Antibody Fv design against prephenate dehydrogenase from Alteromonadaceae

Target sequence: MDKTKLIEQIQENLKDIYHKAIDADTVIQQQQEQGKAKYTELFKDSLFKAKDRQFLPYVEELASDLVLLQESQDDEHFVTQLKVMVAKLEQIHGLLANFKQLTR

Starting Fv, numbered sequentially along each chain: VH: QVHLVQSGAEVKKPGASVKVSCKASGYTFTDYYMHWVRQAPGQRLEWMGWINPDSGAARYSQKFQDRVTITRDTSASTAYMELSSLRSEDTAVYYCALFNPVRIDLKNSIWGQGTMVTVSS VL: DIVMTQSPDSLAVSLGERATINCKSSQNLLNVIYGKNALAWYQQKPGQPPKLLFYWASKRASGVPDRFSGSGSGTDFTLTISSLQAEDVAVYYCHQYNGRSSTFGGGTKVEIK

Predicted structure:
């Protein structure tokens, strides 16, 4: 298993969702200022410890998770953390795509 | 190759509004945020805000939030900055710019030529 | 908003001597997604738009001479000109772009002594 290559792939994915999250959060803030913030239901039942009405805190949680993954010395722990991170990444991509459709 | 061309100089009276345009060419307009920065004579650079041309979402600095509106026309590859309730201290050169954005990895910044806006009675 | 404080406001340096410009931010500029400090340096000559010198604190922009260097991390950053040339007379700005906004420092005017 090439841990360095996997970490690089996760890092690139994380940069992509970071920029999408900044854009989405700007739309959410704009809607909240107009008194029409209906998007917070999107964040229920997440795999994340974060509980927020914006996307960026969730992306920041993944960044912290990546630091821990990079520090893992044990292959079994690494694989376990990797599986959780992949599931979180899949979920946040889905949430961002759904949000973009709702706000088109 | 990448160019940002701004509308010409303007002279306005206090209380009026100004709308400066910034036409982009040489790249895909919707791929990069467009920023607006101003500079009064002899003064520091002041960031005013940005727009994502793809979504139309815009963010403003706290100083200008109540008076600035940034928009775009994607069919014309053009961004606009409108500043309302003009005062004499709004006399400045106004720039549109593509910064080295966090995602885009531009190795240089690209700036428009600047638009002088003069506010006088 | 993140406040950017530059020092000194102006600096007079003899040709060939070292010029040092400091920039301090009110918040840590480490971008946790990129693992890099979201700080840039610009050079501006009279009547011209700013020219990018460095981004990510120390990464050199295209065409910037080797005598320029950018360093620092967290809240404290430095632009250094190791051997000042006549064409380096300008105002220098630091610029933060961490997150959703950006802020310029107040500028440092560099002159020949």
């Amino acid at each position: 298993m090439d841990k360095t290559k996997l970490i690089e792939q996760i890092q690139e994915n994380l940069k992509d969702i970071y920029h999408k999250a900044i854009d989405a959060d700007t739309v959410i803030q704009q809607q909240q200022e107009q008194g029409k913030a209906k998007y917070t239901e999107l964040f229920k039942d997440s795999l994340f410890k974060a509980k927020d009405r914006q996307f960026l805190p969730y992306v920041e949680e993944l960044a912290s998770d990546l630091v821990l993954l990079q520090e893992s010395q044990d292959d079994e722990h690494f694989v376990t953390q990797l599986k959780v991170m992949v599931a979180k990444l899949e979920q946040i991509h889905g949430l961002l795509a759904n949000f973009k459709q709702l706000t088109r | 190759q990448v160019h940002l061309v701004q509308s010409g100089a303007e002279v306005k009276k206090p209380g009026a509004s100004v709308k400066v345009s910034c036409k982009a060419s040489g790249y895909t307009f919707t791929d990069y945020y467009m920023h607006w920065v101003r500079q009064a004579p002899g003064q520091r650079l002041e960031w005013m805000g940005w727009i994502n041309p793809d979504s139309g979402a815009a963010r403003y600095s706290q100083k200008f939030q109540d008076r600035v509106t940034i928009t775009r026309d994607t069919s014309a590859s053009t961004a606009y900055m409108e500043l309302s309730s003009l005062r004499s201290e709004d006399t400045a050169v106004y720039y549109c710019a593509l910064f080295n954005p966090v995602r885009i990895d531009l190795k240089n910044s690209i700036w428009g030529q600047g638009t002088m806006v003069t506010v006088s009675s | 908003d993140i406040v950017m404080t530059q020092s000194p406001d102006s600096l007079a340096v003899s040709l060939g001597e070292r010029a040092t410009i400091n920039c301090k931010s009110s918040q840590n500029l480490l971008n946790v997604i990129y693992g890099k400090n979201a700080l840039a340096w610009y050079q501006q000559k009279p009547g011209q738009p700013p020219k990018l010198l460095f981004y990510w604190a120390s990464k050199r922009a295209s065409g910037v001479p080797d005598r320029f260097s950018g360093s620092g991390s967290g809240t404290d950053f430095t632009l250094t000109i190791s051997s000042l040339q006549a064409e380096d007379v300008a105002v220098y700005y630091c610029h933060q772009y961490n997150g959703r906004s950006s802020t310029f420092g107040g500028g440092t005017k560099v002159e020949i002594k």

All structures and outcomes here are computed predictions, and none has been tested in the laboratory.

1. Lysine in place of heavy-chain Arg103 leaves predicted affinity about the same. The arginine rests against target His19 and hydrogen-bonds to it through the backbone, while the lysine makes no lasting contact. Those interactions appear dispensable, and the parent sequence stays.

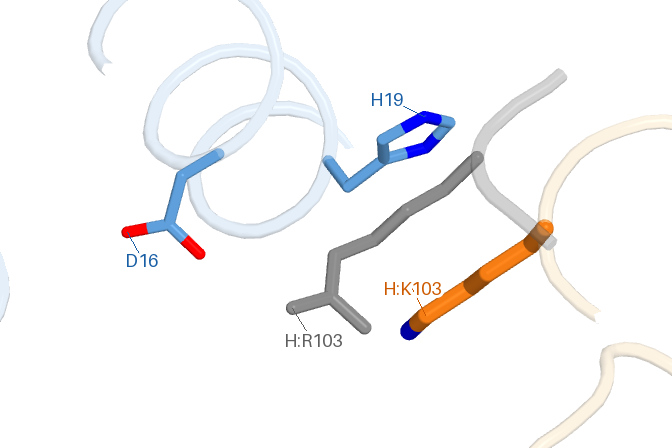
Lysine (orange) in place of heavy-chain Arg103 (gray), with target Asp16 and His19 (blue). Throughout, dashed lines are the polar contacts of just the one model drawn; the text follows the consensus of the predictions, so the two can differ.

2. With leucine in place of heavy-chain Arg103, computed binding goes down. Leucine also loses hold of target His19, although heavy-chain Tyr33 now meets target Ile22. Lysine gives up the same contacts at no cost, so the contacts do not explain the decrease. The mutation is dropped.

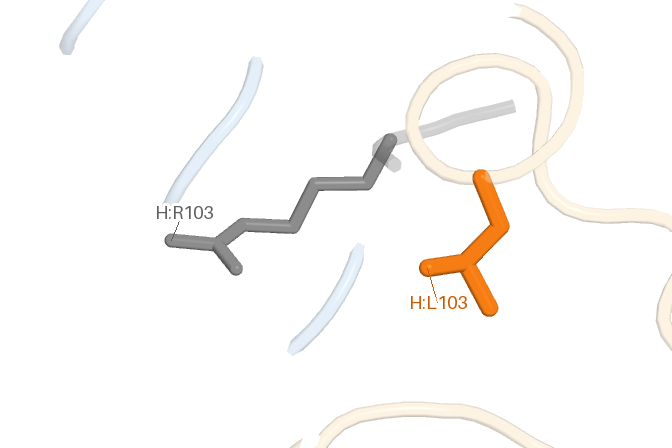
Leucine in place of heavy-chain Arg103, with the old binder overlaid on the new pose and no target residue near enough to draw.

3. Glutamine in place of light-chain Gly35 increases predicted affinity. The glycine, in CDR-L1, has no stable contact, and the glutamine only grazes target Val67. Elsewhere, heavy-chain Val102 gains a backbone hydrogen bond to target His19, so the benefit may come indirectly from how the Fv sits. Gln35 joins the parent sequence.

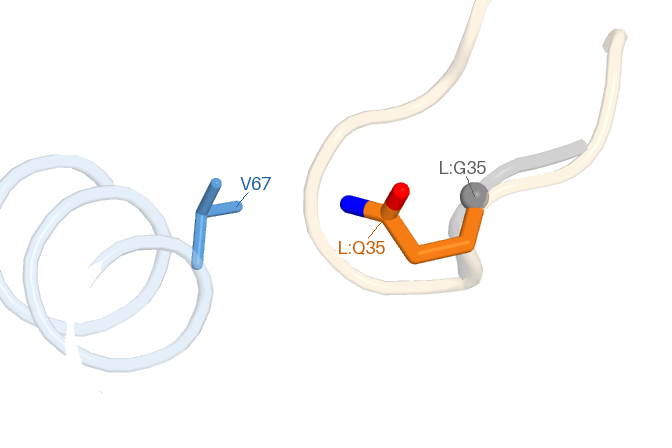
Glutamine in place of light-chain Gly35, with target Val67.

4. Computed binding goes up with arginine in place of heavy-chain Tyr33. This CDR-H1 tyrosine offers a hydrogen bond to target Asp23. Arginine forms a salt bridge there, lies against target Ile22, and hydrogen-bonds to both the side chain and backbone of target His19. Its reach, positive charge and multiple donors seem to outweigh the loss of the backbone bond from heavy-chain Val102. Arg33 is carried forward.

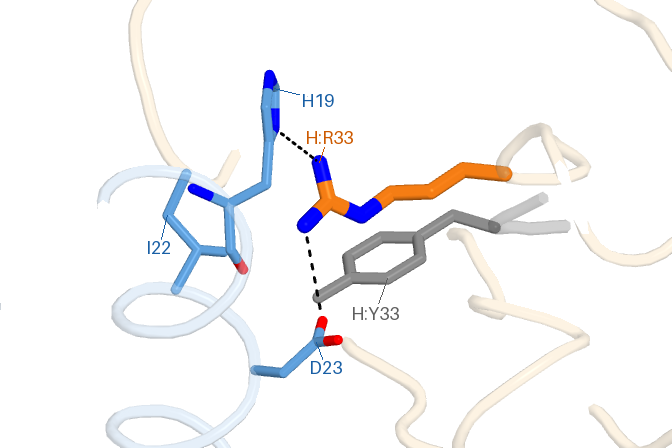
Arginine in place of heavy-chain Tyr33, with target His19, Ile22 and Asp23.

5. Serine in place of heavy-chain Ala58 makes little difference to predicted affinity. Both residues hydrogen-bond to target Gln30 through the CDR-H2 backbone, and the added hydroxyl finds no partner on the target. The parent sequence keeps alanine.

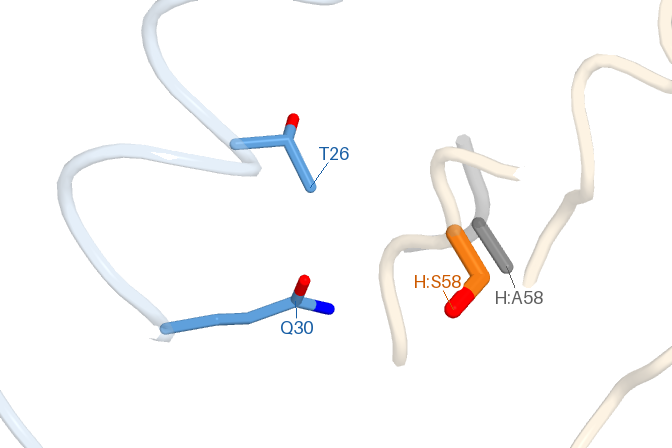
Serine in place of heavy-chain Ala58, with target Thr26 and Gln30.

6. Arginine in place of light-chain Tyr34 sends computed binding sharply down. The CDR-L1 tyrosine lies against target Lys15 and Tyr18 and hydrogen-bonds to target His19. Arginine loses all of this and brings a positive charge close to Lys15, which probably repels it. Heavy-chain Val102 picks up target Tyr18, but light-chain Ile33 loses target Val59 and Ala63. Tyrosine stays.

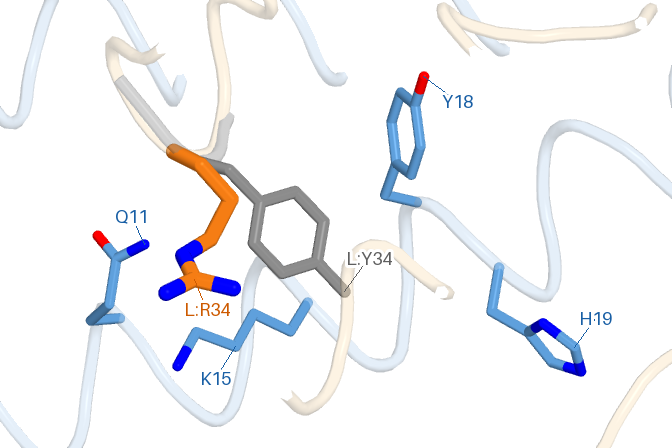
Arginine in place of light-chain Tyr34, with target Gln11, Lys15, Tyr18 and His19.

7. For phenylalanine in place of light-chain Tyr34, predicted affinity decreases greatly. The ring still meets target Lys15 and Tyr18, but the hydrogen bond to target His19 is gone, and light-chain Ile33 loses target Ala63. Since only a hydroxyl is removed, that bond looks important, and arginine lacks it too. The mutation is discarded.

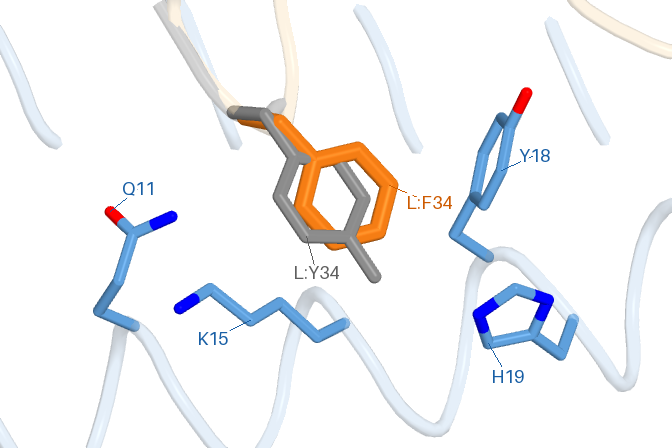
Phenylalanine in place of light-chain Tyr34, with target Gln11, Lys15, Tyr18 and His19.

8. Serine in place of light-chain Asn31, together with leucine in place of light-chain Gly99, brings computed binding far down. Both original residues hydrogen-bond to target Tyr18, the glycine through its backbone. Both bonds disappear, though leucine settles against target Tyr18, His19 and Ile22. Light-chain Ile33 also loses target Val59 and Ala63, and light-chain Arg100 loses its hydrogen bond to target Gln54. The cost cannot be divided between the mutations, and neither is kept.

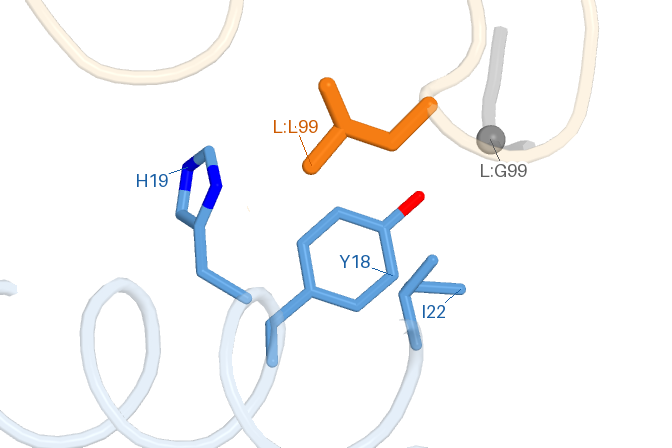
Leucine in place of light-chain Gly99, with target Tyr18, His19 and Ile22 and the old binder overlaid on the new pose.

9. Predicted affinity decreases with tryptophan in place of light-chain Gly99. Like leucine, it exchanges the backbone bond to target Tyr18 for packing against target Tyr18, His19 and Ile22. Light-chain Ile33 again loses target Ala63, and light-chain Arg100 loses its bond to target Gln54. Bulk here probably stops CDR-L3 from seating closely, so glycine remains.

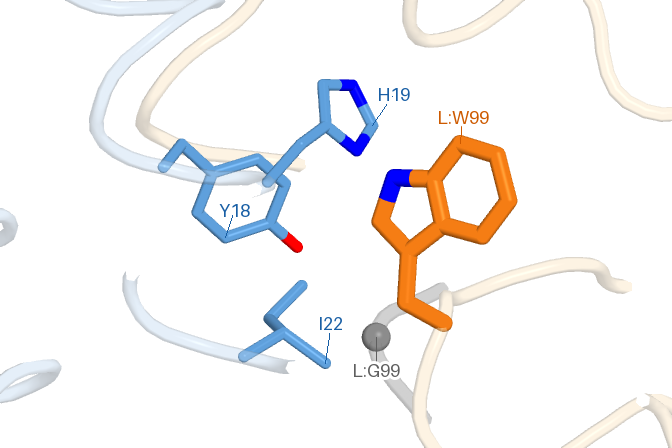
Tryptophan in place of light-chain Gly99, with target Tyr18, His19 and Ile22 and the old binder overlaid on the new pose.

10. Glutamate in place of heavy-chain Ala58 and leucine in place of light-chain Ile33 produce a large decrease in predicted affinity. Glutamate lacks the backbone bond to target Gln30 and only brushes that residue and target Thr26. Leucine keeps the isoleucine's contacts with target Leu14, Lys15 and Tyr18 but misses target Val59 and Ala63, perhaps because it branches differently. Light-chain Tyr34 also slips off Tyr18. Either mutation could be responsible, and both are dropped.

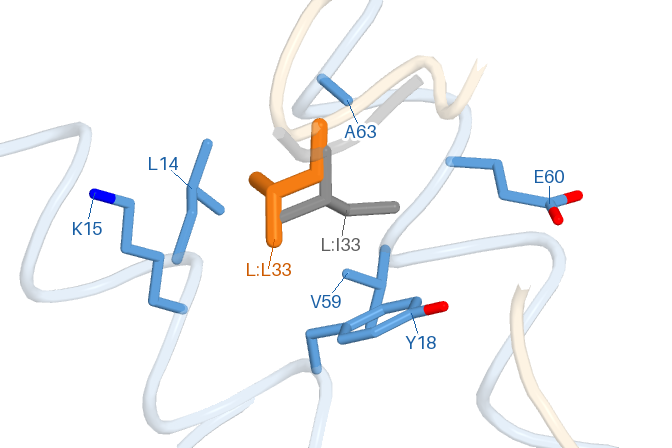
Leucine in place of light-chain Ile33, with target Leu14, Lys15, Tyr18, Val59, Glu60 and Ala63.

11. With threonine in place of heavy-chain Ala58 and asparagine in place of light-chain Ile33, computed binding goes down steeply. The complex is too uncertain for new contacts to be read. A polar amide would plausibly suit the isoleucine's largely hydrophobic site poorly, but threonine may also disturb the bond to target Gln30. The parent sequence stands.

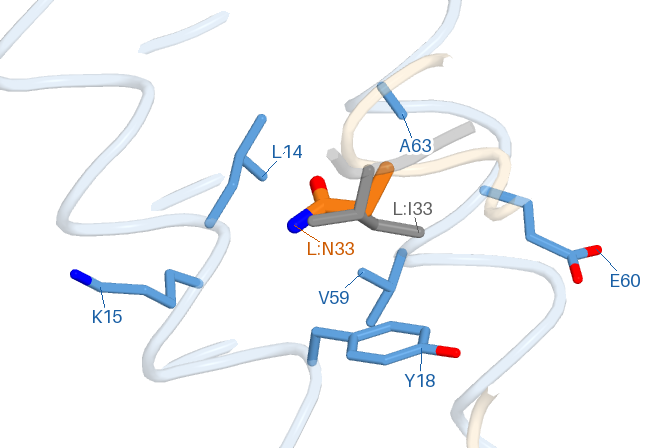
Asparagine in place of light-chain Ile33, with target Leu14, Lys15, Tyr18, Val59, Glu60 and Ala63.

12. Isoleucine in place of heavy-chain Ala57 and aspartate in place of heavy-chain Ile104 increase predicted affinity. The CDR-H2 alanine touches only target Asp23, whereas isoleucine also covers target Thr26 and Val27. Neither residue at 104 has a lasting contact, and light-chain Ile33 loses target Ala63. The wider packing is a plausible cause, though neither mutation is tested alone. Both enter the parent sequence.

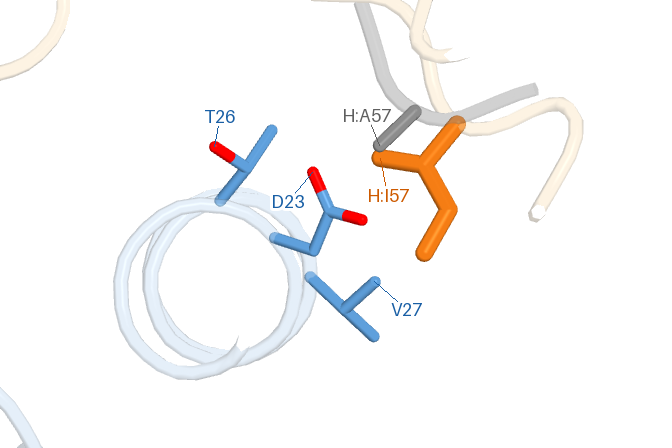
Isoleucine in place of heavy-chain Ala57, with target Asp23, Thr26 and Val27.

13. Predicted affinity holds roughly level with threonine in place of heavy-chain Val102 and tyrosine in place of heavy-chain Arg103. Threonine loosens the valine's contact with target His19, while tyrosine meets His19 from a position that has no stable contact in this parent sequence. Heavy-chain Asp104 gains a salt bridge to target Lys15 but nears the like charge of target Glu12. These CDR-H3 changes may cancel, and the pair is not adopted.

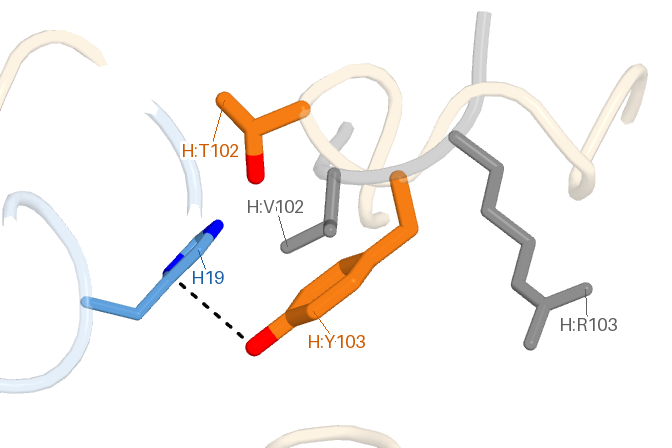
Threonine and tyrosine in place of heavy-chain Val102 and Arg103, with target His19.

14. Tyrosine in place of heavy-chain Arg103, combined with phenylalanine in place of light-chain Tyr34, takes computed binding down. The new tyrosine adds packing against target His19, but phenylalanine cannot hydrogen-bond to that residue, and light-chain Ile33 loses target Lys15. Given trial 7, the missing hydroxyl is the likelier cause. Neither mutation is retained.

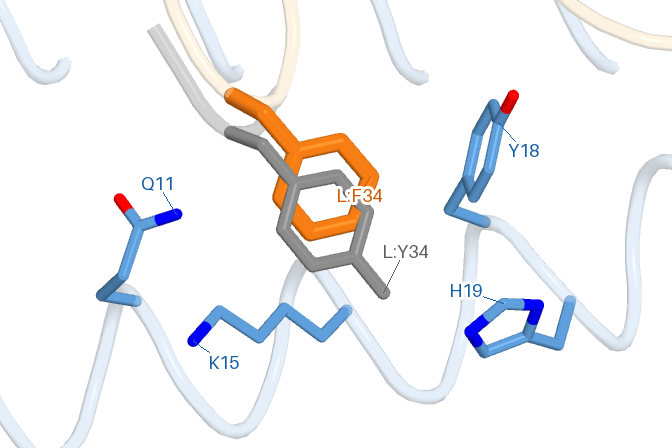
Phenylalanine in place of light-chain Tyr34, with target Gln11, Lys15, Tyr18 and His19.

15. With threonine in place of heavy-chain Val102 and phenylalanine in place of light-chain Tyr34, predicted affinity decreases. Phenylalanine preserves the contacts with target Lys15 and Tyr18, but target His19 loses both its hydrogen bond from the tyrosine and most of its contact with position 102. The result fits the other phenylalanine trials, though threonine may contribute. Both mutations are left out.

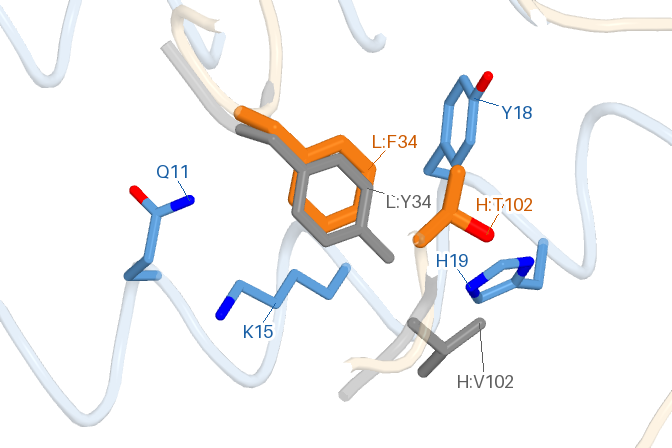
Phenylalanine in place of light-chain Tyr34 and threonine in place of heavy-chain Val102, with target Gln11, Lys15, Tyr18 and His19.

The best design comes from trial 12 and carries light-chain Gln35 and heavy-chain Arg33, Ile57 and Asp104. Its predicted affinity is far above that of the starting Fv, and its interface is modelled with confidence.

Final sequence: VH: QVHLVQSGAEVKKPGASVKVSCKASGYTFTDYRMHWVRQAPGQRLEWMGWINPDSGIARYSQKFQDRVTITRDTSASTAYMELSSLRSEDTAVYYCALFNPVRDDLKNSIWGQGTMVTVSS VL: DIVMTQSPDSLAVSLGERATINCKSSQNLLNVIYQKNALAWYQQKPGQPPKLLFYWASKRASGVPDRFSGSGSGTDFTLTISSLQAEDVAVYYCHQYNGRSSTFGGGTKVEIK

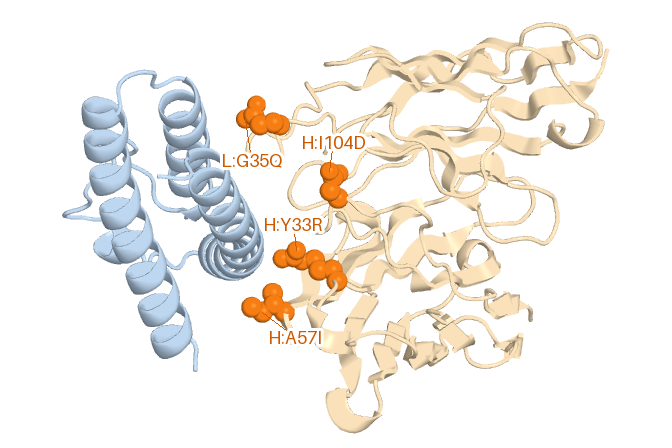
The final complex, with the target in pale blue, the binder in pale orange and the mutated side chains as orange spheres.

The predictions favor a binder that follows the target's helical surface from Gln11 to Gln30, with hydrogen bonds to Tyr18, His19 and Asp23. On the heavy chain, they favor arginine at 33 to span target His19, Ile22 and Asp23. Heavy-chain Asn52 and Ser55 also bond to Asp23, Trp50 covers Ile22, and Arg59 bonds to target Thr26 and Gln29, though these four are never varied. A larger hydrophobic residue at heavy-chain 57 appears useful, with the caveat that it arrives alongside Asp104.

On the light chain, the predictions favor tyrosine at 34 for its bond to target His19, glycine at 99 for a close approach to target Tyr18, and glutamine over glycine at 35. Less isolated evidence supports keeping light-chain Asn31 for its bond to Tyr18 and Ile33 for the patch around target Leu14 and Val59. Light-chain Arg100, also never varied, supplies a salt bridge to target Asp25.

The predictions argue against removing the hydroxyl at light-chain 34 or placing a positive charge there beside target Lys15, against bulk at light-chain 99, and against leucine at heavy-chain 103. Added packing is not expected to compensate for a lost hydrogen bond to target Tyr18 from light-chain 99, or to target His19 from light-chain 34.